Engineer: The target is a cupin from Chloroflexota.
Target sequence: MKPDQQYGPVGSRILFENDLVRVWEISLEPGDHLPLHSHALPYLVVTIEATHVRVVEHDGQTYDPTDAPGDVTFREAGQIHELQNISPSRYVNRLIEIKQPHKREE
Starting nanobody sequence: QVQLVESGGGLVQAGGSLRLSCAASGRSISDFTIGWFRQAPGKEREFVAAIFWLVDYTYYADSVKGRFTISRDNAKNTVYLQMNSLKPEDTAVYYCAAQSPYDFYIRAKEFDYWGQGTQVTVSS
Nothing here is measured: the structures and the effects on binding are all a prediction model's output, best read as reasonable guesses. First mutant: L54N together with F104M. Should this pair be considered a gain-of-binding variant?

Analyst: No, it is predicted to lose binding, by a clear margin, so the starting design remains the baseline. Counting residues straight along the chain, L54 is in the binder's CDR2 and only grazes the target's I14. F104, in CDR3, does much more: its ring sits against the target's P9, S12, I14 and W24, and its backbone hydrogen-bonds with the backbone of S12. The model can't place N54 or M104 with confidence, so their new contacts are unknown. Methionine is greasy but not aromatic, which may suit this pocket less well, though the pair doesn't show how much of the loss belongs to either edit.

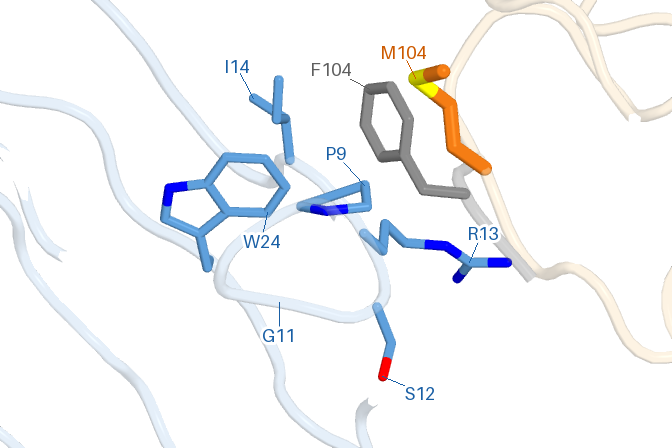
Close-up of F104M laid onto the earlier design's pose, with the old side chain in gray, the new one in orange and target residues P9, G11, S12, R13, I14 and W24 in blue. In every panel, a dashed line is a polar contact in that particular model; the text goes by what most predictions agree on, which may be fewer bonds.

Engineer: Next is a single edit in CDR2, Y59W. Identify its impact on the binding strength of this binder.

Analyst: Predicted binding strength increases, and by a lot, so Y59W is carried forward into the baseline. Y59 touches the target's Q6 and P35. W59 gives up Q6 but keeps P35. Its neighbors shift too: the binder's Y57 now also reaches P35, and Y105 gains packing on R13 and a hydrogen bond to E25, both on the target. A likely reason is that tryptophan offers a larger aromatic face to the proline.

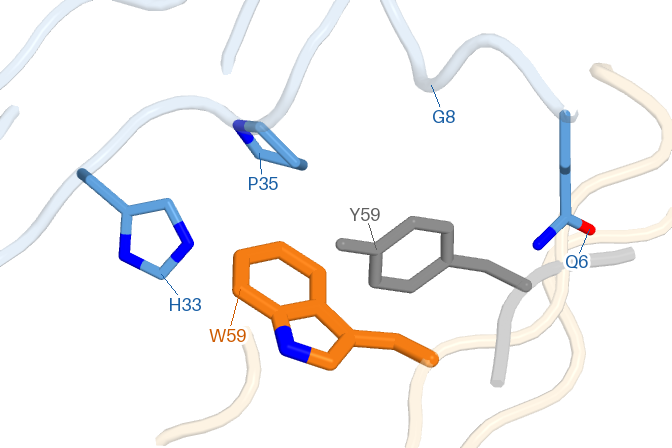
Close-up of Y59W, with target residues Q6, G8, H33 and P35.

Engineer: Staying in CDR2, take F52I with Y57H. With this double mutant, does the binder become less sticky toward the target?

Analyst: Yes, much less sticky, according to the model, and the baseline is unchanged. F52 packs against the target's P9, while Y57 lies along a whole stretch: Q6, Y7, G8, P9 and P35. Neither I52 nor H57 gets a confident placement. Isoleucine has no aromatic ring, and histidine's is smaller and more polar than tyrosine's, so both edits plausibly weaken the cover over this proline-containing stretch. The blame can't be divided between them here.

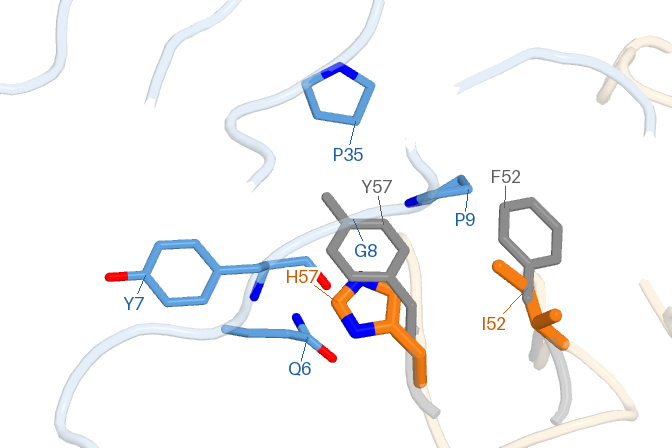
Close-up of Y57H and F52I laid onto the earlier design's pose, with target residues Q6, Y7, G8, P9 and P35.

Engineer: Now a CDR3 edit, D103Q. Could it weaken the interaction with the target?

Analyst: Yes, it likely weakens it, and the predicted drop is large. The baseline keeps D103, which packs on the target's R13 and forms a salt bridge with it. Q103 has no reliable pose. Glutamine is polar but uncharged, so it can't replace that salt bridge. Since this is a single edit, the loss belongs to position 103 alone.

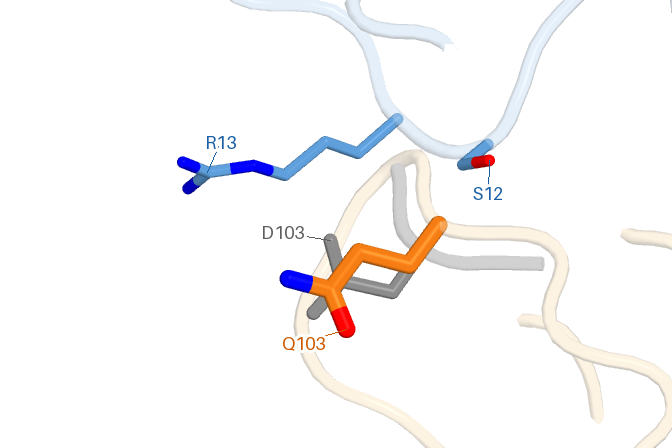
Close-up of D103Q, with target residues S12 and R13.

Engineer: What about Y57H combined with D103L? Is this mutant a weaker binder of the target?

Analyst: Yes, a far weaker binder by prediction, and it is set aside. In the baseline, Y57 covers Q6, Y7, G8, P9 and P35 of the target, and D103 holds R13 through its salt bridge. Both replacements are left without a trustworthy position. Leucine, like glutamine, has no charge to offer R13, and D103Q alone already costs a great deal. That makes D103L a probable contributor, but what Y57H adds stays unresolved.

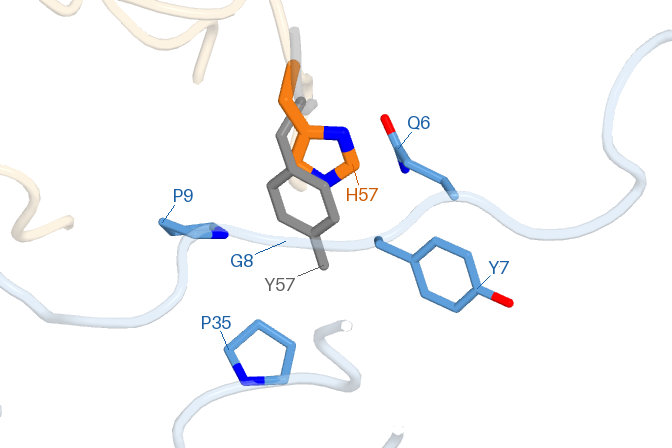
Close-up of Y57H laid onto the earlier design's pose, with target residues Q6, Y7, G8, P9 and P35.

Engineer: Back to position 59, this time with W59L. Should that be considered a gain-of-binding variant?

Analyst: No, the model expects a heavy loss of binding, and W59 stays in the baseline. W59 packs on the target's P35, whereas L59 can't be positioned with confidence. Leucine is hydrophobic but smaller and without an aromatic ring. Taken with the improvement from Y59W, this suggests that greasiness alone isn't enough here, and that a broad aromatic surface matters.

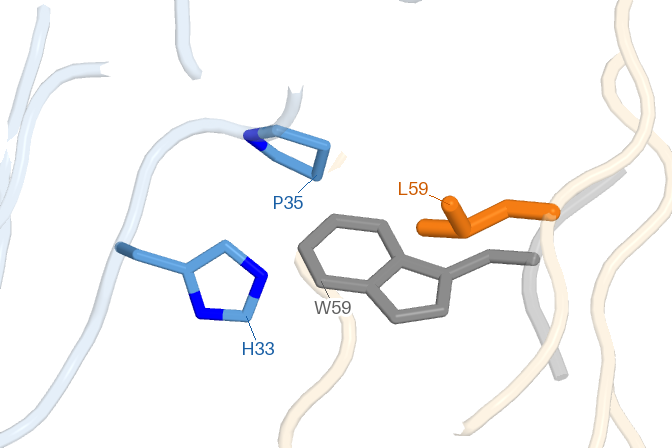
Close-up of W59L, with target residues H33 and P35.

Engineer: The next mutant pairs Y57T in CDR2 with F104L in CDR3. Identify the impact on binding strength.

Analyst: Binding strength decreases sharply in the prediction, leaving the baseline as it was. Y57 spans Q6, Y7, G8, P9 and P35 on the target. F104 fills the area around P9, S12, I14 and W24, with its backbone bonded to S12. Neither T57 nor L104 has a dependable pose. Both edits remove an aromatic ring from a well-packed position, which probably hurts, but the pair can't say which removal matters more.

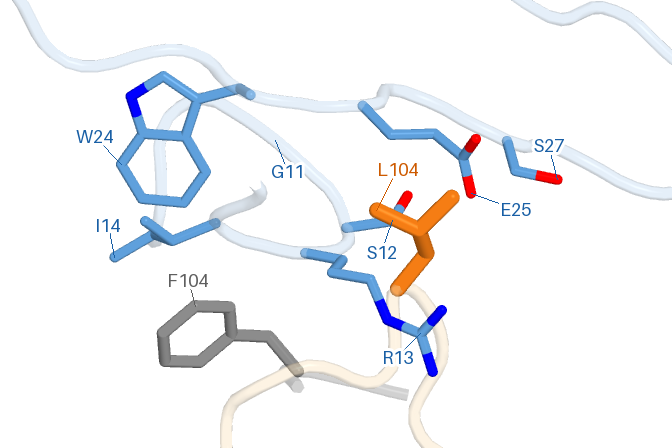
Close-up of F104L laid onto the earlier design's pose, with target residues G11, S12, R13, I14, W24, E25 and S27.

Engineer: Then a small one in CDR3: Y105F, which only removes a hydroxyl. Does the binder become less sticky toward the target?

Analyst: No, it is predicted to become stickier, by a clear but not dramatic step, and Y105F joins the baseline. Y105 packs on the target's S12 and R13 and hydrogen-bonds to E25. F105 keeps the packing and loses the hydrogen bond. On contacts alone that looks like a sacrifice. One possible explanation is that burying the hydroxyl costs more, in lost contact with water, than the bond to E25 returns.

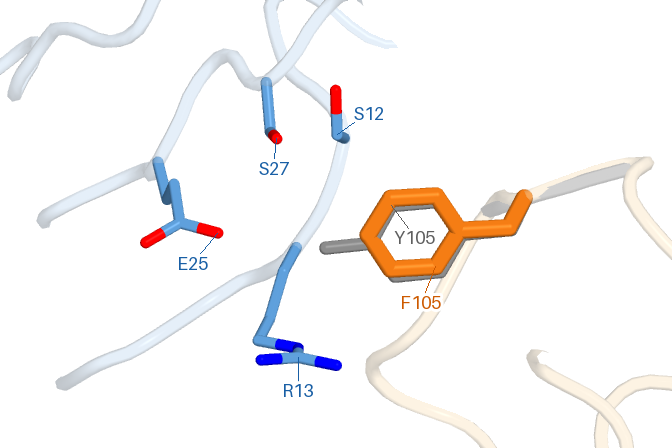
Close-up of Y105F, with target residues S12, R13, E25 and S27.

Engineer: R107H is next, also in CDR3. Could it weaken the interaction with the target?

Analyst: Yes, very likely, and the predicted loss is large, so R107 is retained. R107 packs on the target's E29 and makes a salt bridge with D32, placing a positive charge between two acidic residues. H107 isn't confidently placed. Histidine is shorter and often uncharged at neutral pH, so it is probably a poor stand-in for arginine beside those acids.

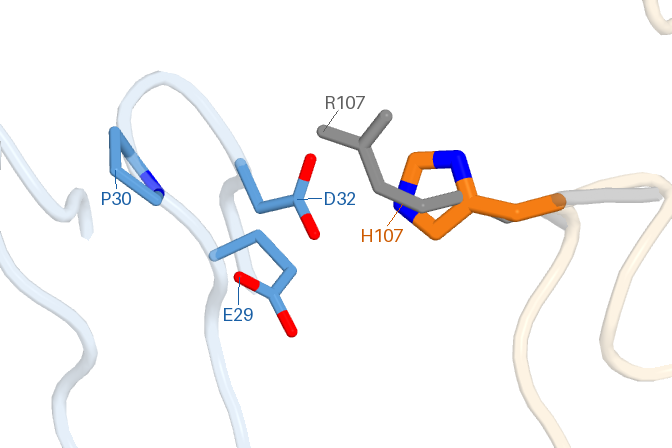
Close-up of R107H laid onto the earlier design's pose, with target residues E29, P30 and D32.

Engineer: Now Y102L with F105Y, the second of which puts back the earlier tyrosine. Does this change make the binder a weaker binder of the target?

Analyst: Yes, much weaker as modelled, and neither edit is kept. L102 retains what Y102 has: a backbone-to-backbone hydrogen bond with the target's I14, and packing on that same residue. Y105 still touches S12 but no longer R13. Undoing Y105F should cost something by itself, yet the fall is larger than that earlier gain, so Y102L probably hurts as well. The listed contacts don't show how.

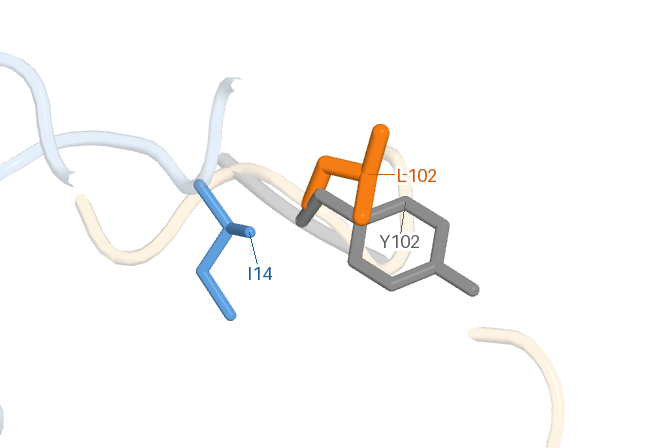
Close-up of Y102L, with target residue I14.

Engineer: Consider L54F with D103R, the latter reversing a charge. Should this be considered a gain-of-binding variant?

Analyst: No, a large loss of binding is predicted, and the baseline holds. L54 makes only marginal contact with the target's I14, while D103 has its salt bridge to R13. The model commits to no pose for F54 or R103. Arginine at 103 would bring a positive charge up to the target's own arginine, and the two should repel. That fits the losses seen with the uncharged replacements at 103, though L54F may also play a part.

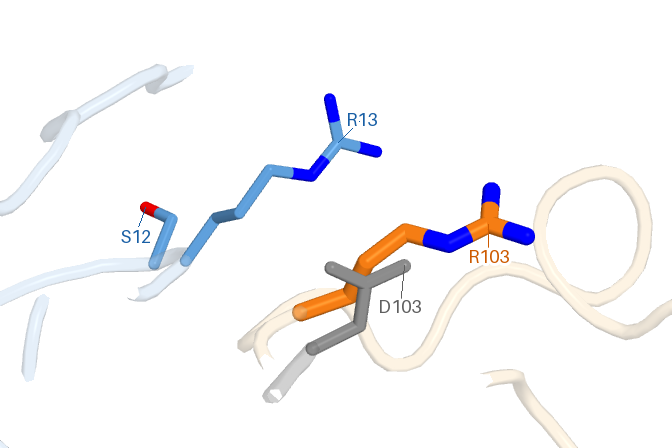
Close-up of D103R laid onto the earlier design's pose, with target residues S12 and R13.

Engineer: Position 104 again, now as a single edit: F104P. Identify the impact on binding strength.

Analyst: Binding strength is predicted to decrease severely, so F104 stays. It packs on the target's P9, S12, I14 and W24 and shares a backbone hydrogen bond with S12. P104 has no pose worth trusting. Proline is smaller, has no aromatic ring and restricts the backbone, so it probably can't fill the same space. Here no second edit shares the blame.

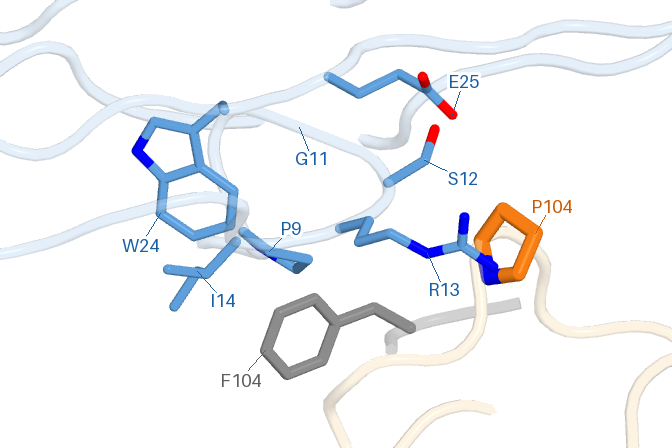
Close-up of F104P, with target residues P9, G11, S12, R13, I14, W24 and E25.

Engineer: Next is E110D, near the end of CDR3, which keeps the charge but shortens the side chain. Does the binder become less sticky toward the target?

Analyst: Yes, the model has it far less sticky, and E110 remains in the baseline. E110 forms a salt bridge with the target's R13, and D110 holds no steady contact with the target. The damage spreads: R107 loses its packing on E29, and K109 loses its salt bridge with that same target residue. Aspartate is one carbon shorter, so the likely problem is reach rather than charge.

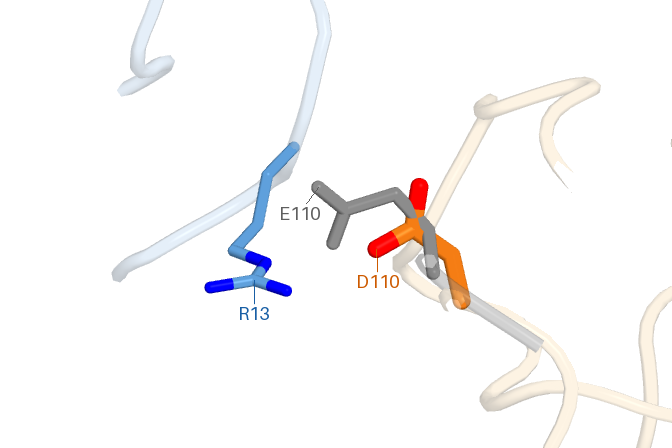
Close-up of E110D, with target residue R13.

Engineer: Take V55I in CDR2 along with R107Y in CDR3. Could this mutant weaken the interaction with the target?

Analyst: Yes, it is expected to weaken it greatly, and the baseline doesn't move. V55 packs on the target's P9; R107 packs on E29 and has its salt bridge with D32. I55 and Y107 both lack a confident placement. Tyrosine carries no positive charge for the acidic pair, and R107H alone is already very costly, so R107Y is the likelier culprit. Whether V55I matters can't be told from this pair.

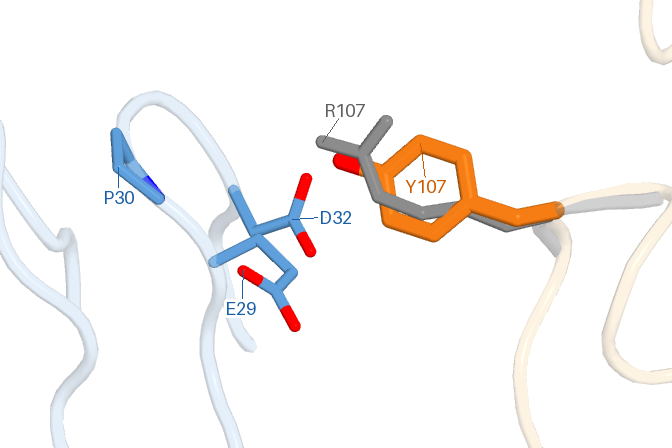
Close-up of R107Y laid onto the earlier design's pose, with target residues E29, P30 and D32.

Engineer: F52Y keeps the ring at position 52 and adds a hydroxyl. Does that make this binder a weaker binder of the target?

Analyst: Yes, a far weaker one by prediction, and F52 is kept. F52 packs on the target's P9, and the model finds no secure position for Y52. Since the aromatic ring is still there, the added polar hydroxyl is the probable trouble, perhaps because it is badly accommodated near P9.

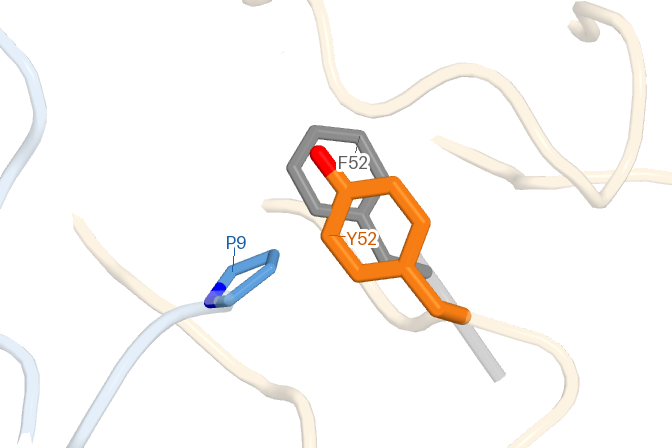
Close-up of F52Y, with target residue P9.

Engineer: Now T58D in CDR2 plus F104L in CDR3. Should this pair be considered a gain-of-binding variant?

Analyst: No, it is predicted to lose binding by a wide margin, and it isn't carried forward. T58 hydrogen-bonds to the target's Q6 through both its backbone and its side chain. F104 has its packing on P9, S12, I14 and W24, plus the backbone bond with S12. Both new residues are without a confident pose. Losing the ring at 104 again looks harmful, while the new negative charge at 58 may or may not add to it.

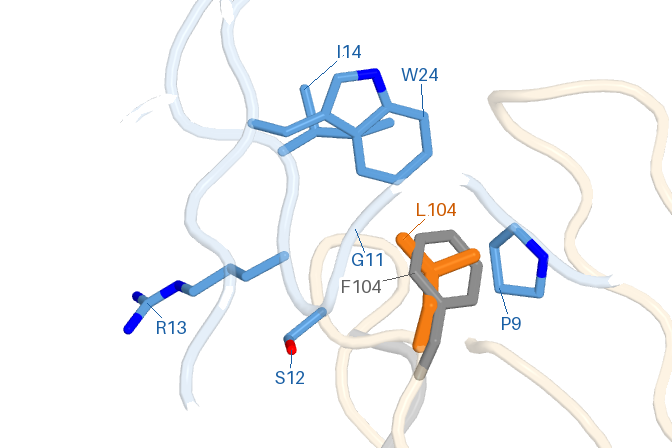
Close-up of F104L, with target residues P9, G11, S12, R13, I14 and W24.

Engineer: Consider D56N in CDR2 with A108P in CDR3. Identify the impact on binding strength.

Analyst: Predicted binding strength increases, plainly though not hugely, and both edits enter the baseline. The contacts don't explain it. D56 barely reaches the target's Q6, and N56 does the same; neither A108 nor P108 has a steady target contact. Proline may stiffen the CDR3 loop, but that is only a guess, and the gain can't be assigned to either edit.

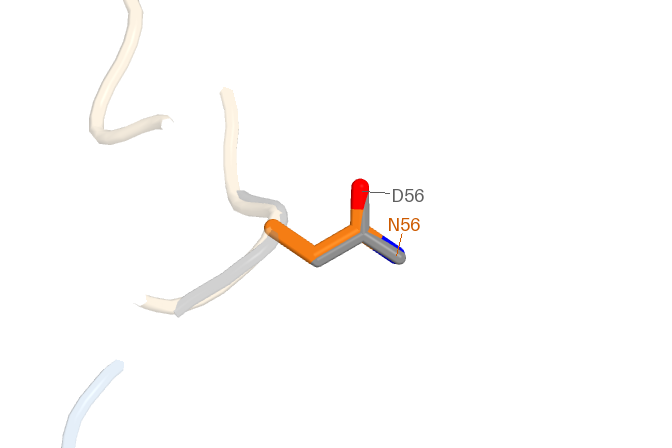
Close-up of D56N, with no target residue close enough to be drawn.

Engineer: Which design stands as the best overall, and what does it carry?

Analyst: The last baseline does, with Y59W, Y105F, D56N and A108P. It is predicted to bind far better than the starting design, and the model is moderately confident in its interface.
Final nanobody sequence: QVQLVESGGGLVQAGGSLRLSCAASGRSISDFTIGWFRQAPGKEREFVAAIFWLVNYTWYADSVKGRFTISRDNAKNTVYLQMNSLKPEDTAVYYCAAQSPYDFFIRPKEFDYWGQGTQVTVSS

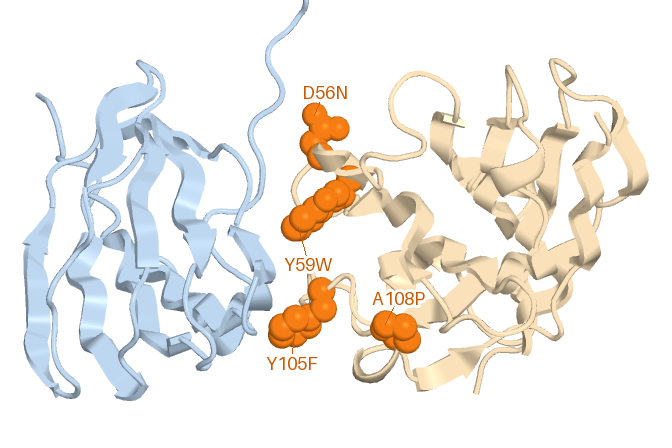
The whole final complex, with the target in pale blue, the binder in pale orange and the side chains that differ from the start as orange spheres.

Engineer: So what does this target want from a binder?

Analyst: The predictions favor aromatic cover over its prolines and matched charges around them. In CDR2, position 59 wants tryptophan, which packs on P35 and, in the final model, H33 too; tyrosine and leucine both do worse. Position 52 wants phenylalanine against P9, without a hydroxyl. Tyrosine at 57 spans Q6 to P9 and P35 and looks worth keeping, but it was only ever changed alongside other residues, so its own weight is uncertain.

In CDR3, F104 is the hydrophobic anchor among P9, S12, I14 and W24. Proline there is very costly by itself, and methionine and leucine appear only in losing pairs. Phenylalanine is favored over tyrosine at 105, and Y102 is probably best left alone.

For charge, R13 calls for acids: aspartate at 103, and glutamate at 110, where aspartate seems too short. The acidic E29 and D32 favor arginine at 107, although the final model shows it only packing on E29. K109 pairs with E29 as well, but was never changed.

What to avoid, then, is trimming the rings at 59 and 104, adding a hydroxyl at 52 or 105, and removing or reversing the charges that face R13, E29 and D32. D56N with A108P is a reminder that an edit can help in the predictions without any visible contact to explain it.